The target is the polymerase nucleotidyl transferase domain-containing protein from Campylobacter.

Target sequence: MLGVTKLGLFGSYAKGKEDAFSDIDIVIETDAKKMVKSLGNPFLVVTFLDDFRKSVSDKFGVLVDICDTTSMSAQIKEELVKGAIYV

Starting nanobody, numbered sequentially like the target: QVKLQQSGGGLVQPGGSLRLSCAASESSFFILSMGWYRQAPGNQRELVATIFSGGRIKYADSVKGRFTISRDNAKNTVYLQMNNLEPGDTAVYYCNLDVISEYLELEEYWGQGTQVTVSS

Folding the sequences together gives this model.
Amino acid sequence: MLGVTKLGLFGSYAKGKEDAFSDIDIVIETDAKKMVKSLGNPFLVVTFLDDFRKSVSDKFGVLVDICDTTSMSAQIKEELVKGAIYV
Amino acid sequence: QVKLQQSGGGLVQPGGSLRLSCAASESSFFILSMGWYRQAPGNQRELVATIFSGGRIKYADSVKGRFTISRDNAKNTVYLQMNNLEPGDTAVYYCNLDVISEYLELEEYWGQGTQVTVSS
């Protein structure tokens, strides 16, 4: 188990308003201790997430942003990832 | 892990209609997109329609106005309503899923294929 506890979309893709140049905006929450244990250290977690971002970007030919909201307050989440749809 | 079960299809006369269904087994971590491709004998597989998890829909130019993609999120099922069918629509139709796994890997799944034949 990798330690990702939530996965979703936000931004234009979540609202069905994207065009050919729209970024794909992905939101995650993680159990940070579990991710570090699974991947080895905090720097490997960063590398892994960047590799994931690139794989999605390469597949769809657009920029991809990953927003980790694990440490964010409920207020900040509501502002940054408003309208997110989660699994 | 994800299994796709297609249904529908068959033989129709030109101008007829068919509805295809594709049900995904218990979903993995996240279904990013669901869609339909088709392949006629001697041709390469081509996109017919795609619906993204947020609701955006993309159609091939050749089917716009005649085909409608929709889905039932509660059942992880995608549908393709095909109206005003033409002989050129004759092909094997495949459903397709792009999935982000629980290990944050982008995975692609394909259904078994359903024959659509527009005879005349």

All structures and binding outcomes here are predictions from modelled interfaces, not measurements.

## Variant 1: L104->Y

The first substitution is L104->Y in CDR3, and the resulting nanobody is predicted to bind more loosely than the starting design. The leucine nestles among the target's hydrophobic L2, V4, L7, F48 and F52. Tyrosine yields no reliable pose, so its contacts are unknown, but its larger, hydroxyl-tipped ring may not fit this pocket.

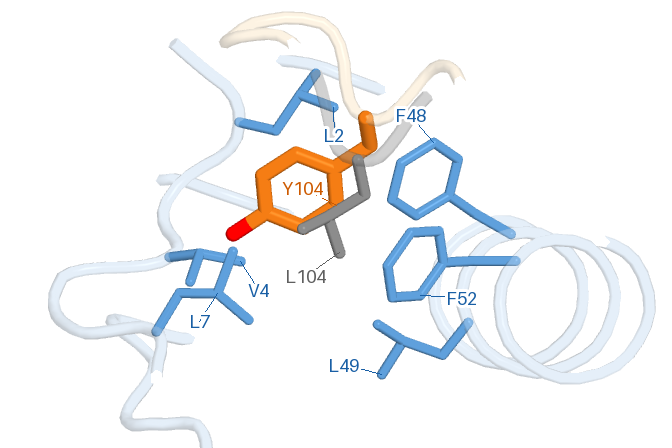
L104->Y near target L2, V4, F48 and F52, with the old side chain gray, the new one orange and target residues blue. These views use one predicted model apiece and draw its polar contacts as dashes; a bond that most other predictions lack is treated as absent in the text.

## Variant 2: F29->Y and L106->E

With F29->Y in CDR1 and L106->E in CDR3, predicted affinity falls. F29 only grazes target V87, while L106 lies against target K59. Glutamate might seem a natural partner for that lysine, but the variant cannot be placed reliably, and neither substitution can be singled out.

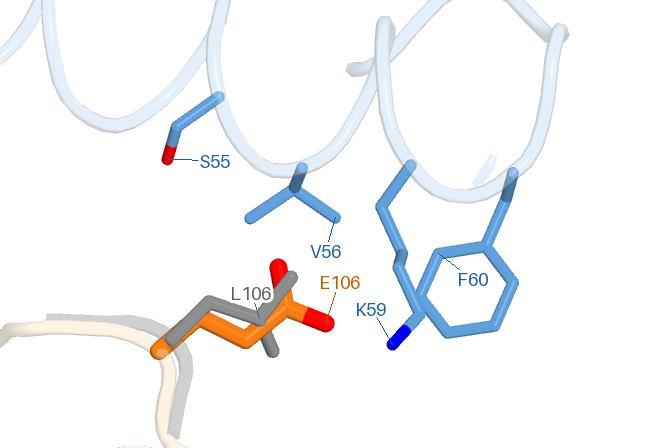
L106->E near target S55, V56, K59 and F60, with the variant overlaid on the earlier pose.

## Variant 3: E102->L and Y103->N

Versus the incumbent, still the starting design, the CDR3 pair E102->L and Y103->N is predicted to bind better. E102 hardly reaches target M1 and L2, whereas leucine rests against target V4 and K6. Position 103 remains peripheral, and binder R56 gains a backbone hydrogen bond to target E18. Added nonpolar contact may help, though the credit belongs to the pair. Both carry forward.

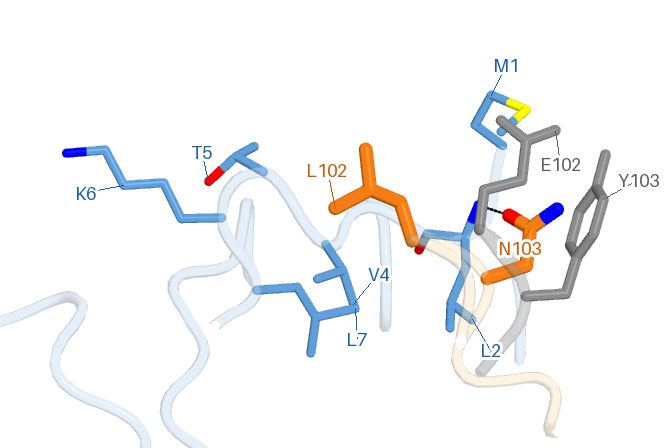
E102->L and Y103->N near target M1, L2, V4 and K6.

## Variant 4: S33->Y and G54->H

With S33->Y in CDR1 and G54->H in CDR2, the modelled grip is about as tight as before. Tyrosine makes fuller contact with target F60, and histidine trades glycine's backbone hydrogen bond with target G16 for one to the backbone of target D23. Binder F30 and L32 lose some packing, so gains and losses may cancel. Neither substitution is kept.

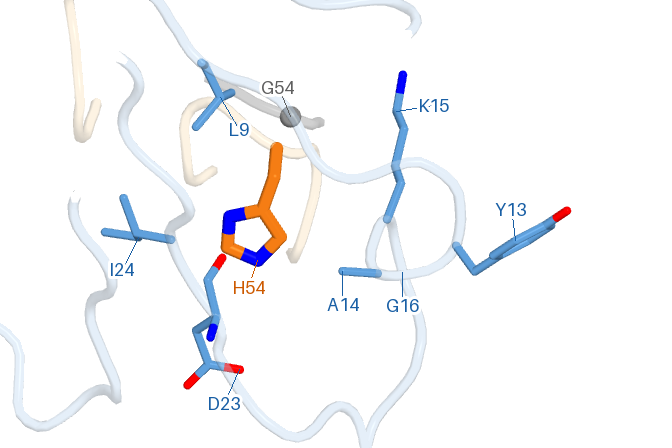
G54->H near target Y13, G16 and D23.

## Variant 5: R56->F

Next comes R56->F in CDR2, predicted to bind about as tightly as the incumbent. Arginine touches target E18 and D19 and makes a backbone hydrogen bond to E18. The ring instead lies against target Y13, G16 and E18, perhaps compensating for that bond and for the one lost between binder G54 and target G16. Arginine stays.

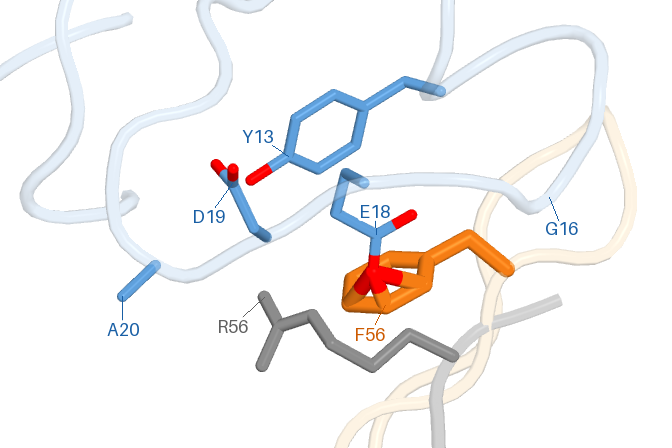
R56->F near target Y13, G16, E18 and D19.

## Variant 6: F30->L

With F30->L in CDR1, predicted affinity rises. Phenylalanine spans target G8, L9, I85, Y86 and V87; leucine gives up I85 and Y86 but adds L7. The smaller hydrophobic side chain probably sits more comfortably against the target's L7–L9 strand. L30 joins the incumbent.

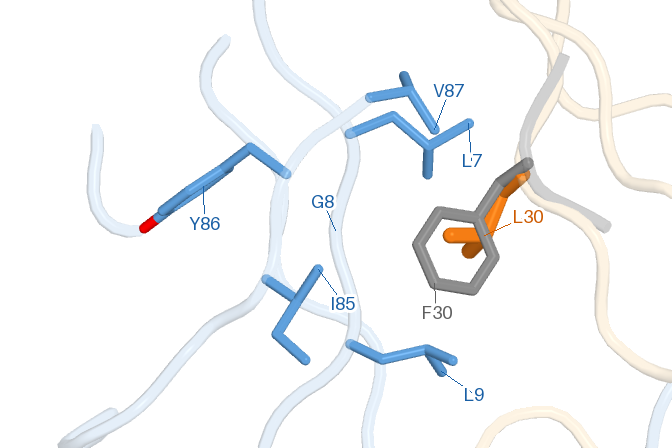
F30->L near target L7, L9, I85 and V87.

## Variant 7: G55->T

Versus the incumbent, G55->T in CDR2 binds better in the model. Glycine scarcely meets target E18. Threonine hydrogen-bonds to the backbone of target G16 and E18, makes further bonds to E18, and touches K17. Binder S53 also gains bonds to target Y13 and E18. A small hydroxyl side chain appears well matched to this loop's exposed polar groups, and T55 is retained.

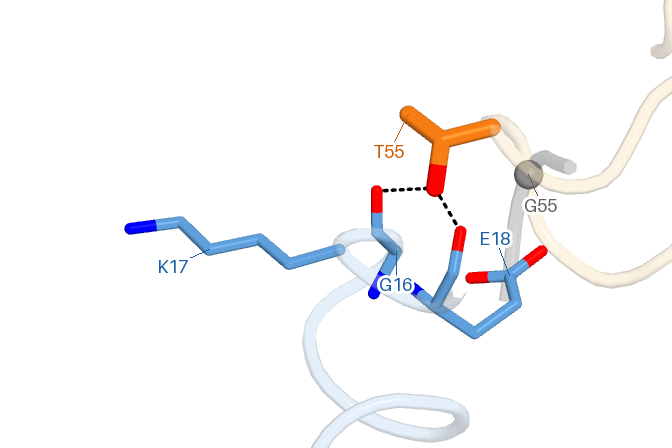
G55->T near target G16, K17 and E18, with the old binder overlaid on the new pose.

## Variant 8: S53->I

The S53->I variant's predicted grip is looser than before. This CDR2 serine hydrogen-bonds to the backbone of target Y13 and, through its own backbone, to target E18. Isoleucine contacts target L9 and Y13 but makes neither bond, and binder G54 and T55 each lose a bond too. Its branched bulk may disturb the fit between the loops.

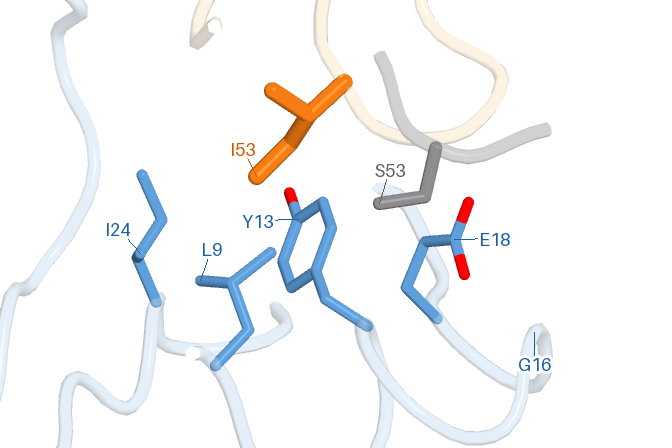
S53->I near target L9, Y13 and E18.

## Variant 9: F29->Y and L32->M

Here F29->Y and L32->M are evaluated together in CDR1, and the result is a tighter predicted binder. Position 29 still only brushes target V87. Methionine keeps leucine's contacts with target L9 and F60 and reaches I24, while binder L106 gains target S55 and V56. The longer, flexible side chain may fill this hydrophobic patch better, but its effect is not isolated. Both substitutions enter the incumbent.

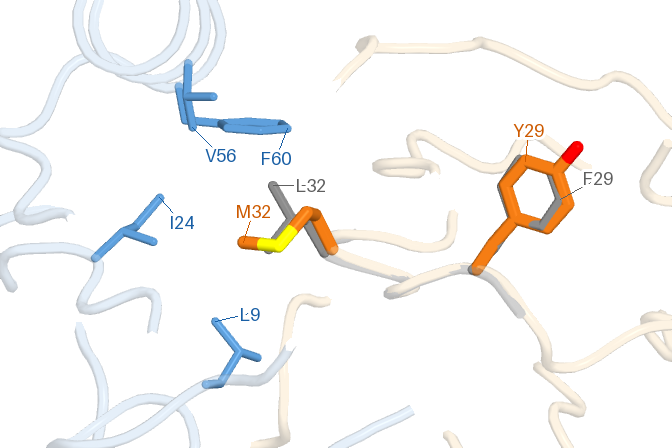
L32->M and F29->Y, with target L9, I24, V56 and F60.

## Variant 10: L104->I

With L104->I, predicted affinity falls sharply. Both isomers touch target L2, V4, F48 and F52, so the partners at this position do not explain the drop. Nearby, however, binder N103 loses a hydrogen bond to the backbone of target L2, and binder L106 loses target S55 and V56. Branching closer to the backbone may shift CDR3.

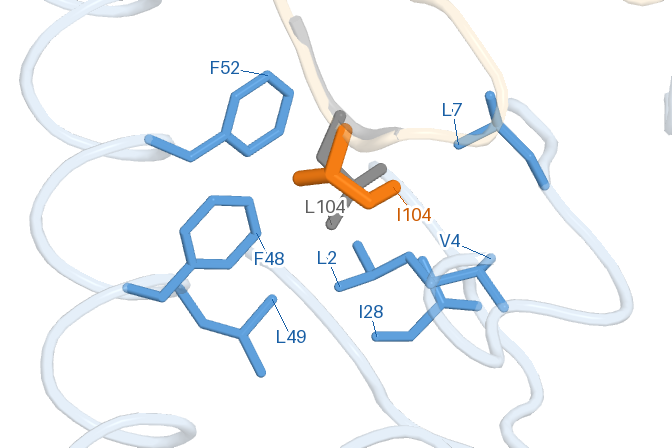
L104->I near target L2, V4, F48 and F52.

## Variant 11: L30->R and F52->P

Versus the incumbent, L30->R with the CDR2 substitution F52->P is predicted to bind far worse. Arginine keeps leucine's partners and adds target I85, but brings charge to a nonpolar patch. Proline holds none of the ring's contacts with target Y13, E18 and F60, and binder S53 loses its hydrogen bonds. Either change could be costly.

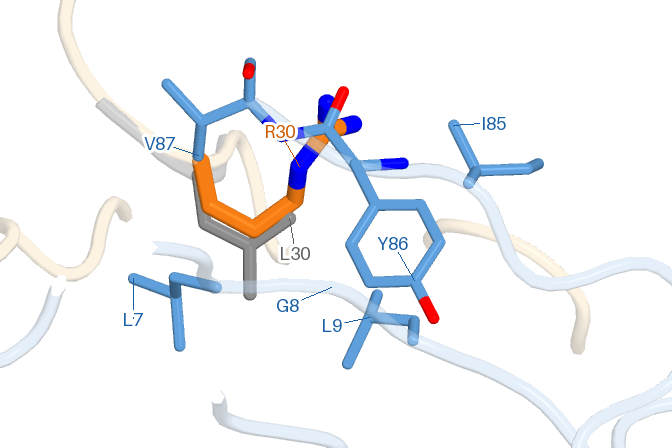
L30->R near target L7, L9, I85 and V87.

## Variant 12: R56->I

The R56->I variant's modelled grip is looser than before. By now, arginine hydrogen-bonds to target Y13, E18 and the backbone of F60, and lies along E18 to A20. Isoleucine only rests against E18 and D19, and binder S53 and T55 each lose a bond. Phenylalanine was tolerated earlier, perhaps because this fuller network had not yet formed.

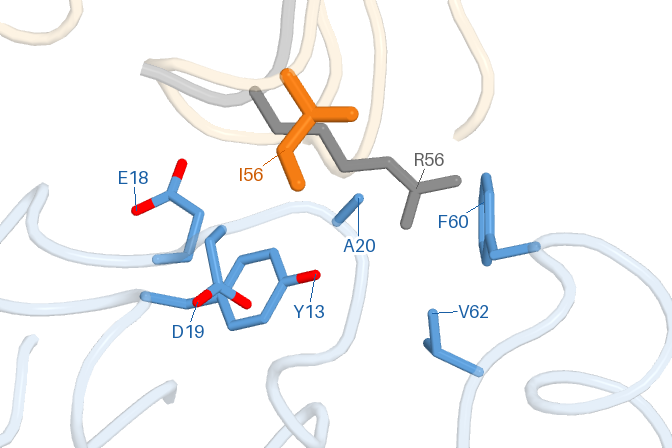
R56->I near target Y13, E18, D19, A20 and F60.

## Variant 13: L104->R

The next substitution is L104->R, and the resulting binder is predicted to be far looser than the incumbent. No trustworthy pose emerges. Leucine's pocket of target L2, V4, F48 and F52 offers no acidic partner, so burying a positive charge there is probably unfavorable.

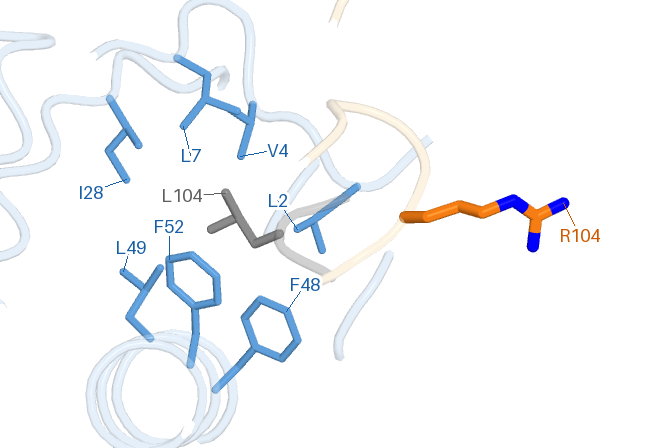
L104->R near target L2, V4, F48 and F52, with the variant overlaid on the earlier pose.

## Variant 14: L30->T and L102->F

With L30->T and L102->F, predicted affinity drops steeply. Threonine keeps target L9 but loses L7 and V87. At binder position 102, where leucine now touches only target L7, phenylalanine adds V4, K6 and V87. That wider contact may fail to offset the loss at position 30, or may itself crowd the site.

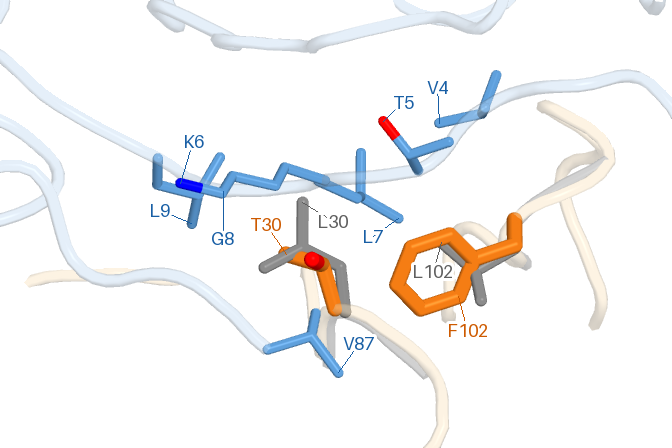
L102->F and L30->T near target V4, K6, L7, L9 and V87.

## Variant 15: S53->K

Versus the incumbent, S53->K is predicted to bind about equally well. Lysine gives up serine's bond to the backbone of target Y13, and binder T55 loses one to target E18. Like isoleucine, lysine touches target L9 and Y13, but it preserves its backbone bond to E18, perhaps because it is unbranched and flexible. Serine remains.

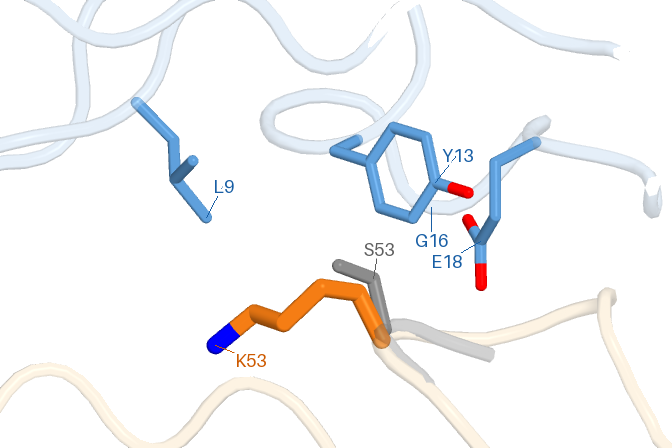
S53->K near target L9, Y13 and E18.

## Variant 16: F52->L and R56->L

With F52->L and R56->L in CDR2, the predicted grip loosens. Binder L52 keeps target Y13 and F60 but loses E18. L56 touches target Y13, E18 and D19 without arginine's hydrogen bonds, and binder S53 and T55 each lose a bond. The resemblance to R56->I suggests a weakened polar network, although position 52 may contribute.

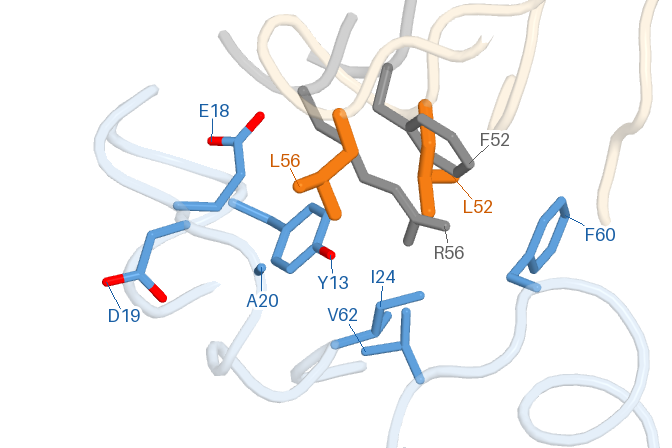
R56->L and F52->L near target Y13, E18, D19 and F60.

## Variant 17: L106->N

Here the substitution is L106->N, giving a looser predicted binder than the incumbent. Leucine covers target S55, V56, K59 and F60 along a helix. Asparagine hydrogen-bonds to S55 and keeps K59, but loses V56 and F60. This surface seems to prefer nonpolar cover, which also fits the variant containing L106->E.

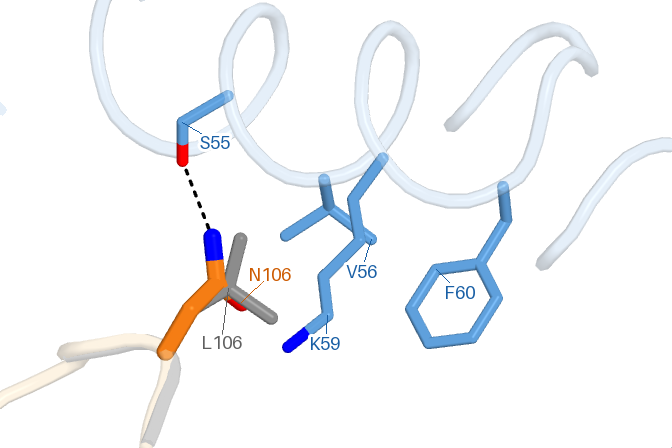
L106->N near target S55, V56, K59 and F60.

## Variant 18: G54->N and L102->W

With G54->N and L102->W, predicted affinity falls. Tryptophan extends beyond target L7 to V4, T5, K6 and V87, and binder E108 gains a salt bridge with target K59. Asparagine, however, makes no stable contact where glycine's backbone bonded to target E18, and binder S53 loses target Y13. Disruption of CDR2 may outweigh the gains, though the substitutions are not separated.

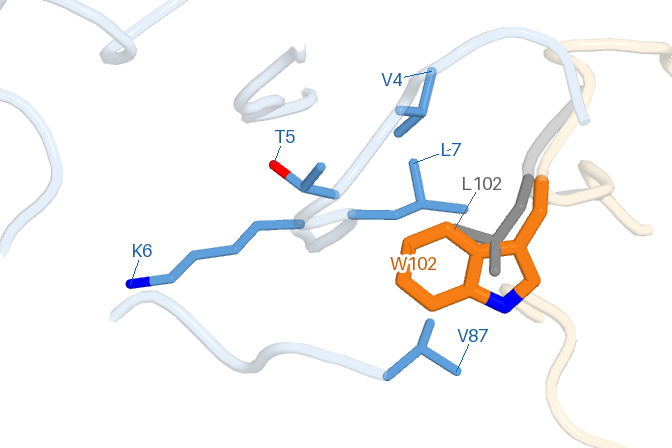
L102->W near target V4, T5, K6, L7 and V87.

## What the target favors

The best design is variant 9, which carries F29->Y, F30->L, L32->M, G55->T, E102->L and Y103->N. It has a confidently modelled interface and is predicted to bind far better than the starting nanobody.

Final sequence: QVKLQQSGGGLVQPGGSLRLSCAASESSYLIMSMGWYRQAPGNQRELVATIFSGTRIKYADSVKGRFTISRDNAKNTVYLQMNNLEPGDTAVYYCNLDVISLNLELEEYWGQGTQVTVSS

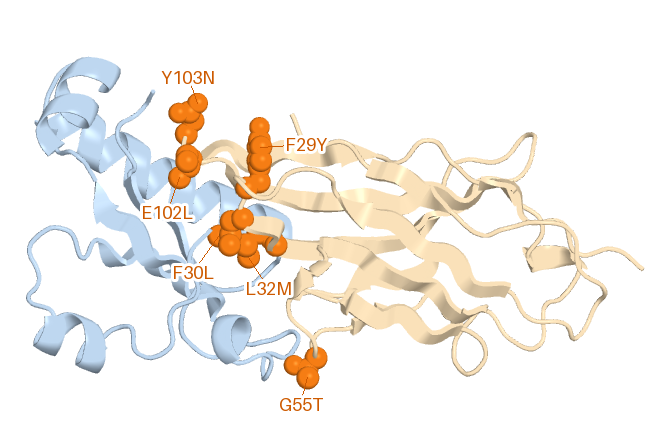
The final complex, with the target pale blue, the binder pale orange and side chains that differ from the start as orange spheres.

The predictions favor well-fitted nonpolar side chains on the target's hydrophobic surfaces. Binder position 104 needs leucine against target L2, V4, F48 and F52, where tyrosine, arginine and even isoleucine fare worse. Leucine also suits position 30, against target L7, L9 and V87, and position 106, against the helix bearing V56 and F60. Binder M32, F52, I100 and L102 extend this packing, while D98 pairs with target K59.

At the target's G16–A20 loop and nearby Y13, the predictions favor hydrogen bonding from CDR2: threonine at 55, arginine at 56, glycine at 54, and serine or lysine at 53. They disfavor aliphatic replacements that thin this network, as well as polar or charged residues on the hydrophobic patches. Extra contact alone is no guarantee, since both variants with a large aromatic at 102, each carrying a second substitution, are predicted to bind worse.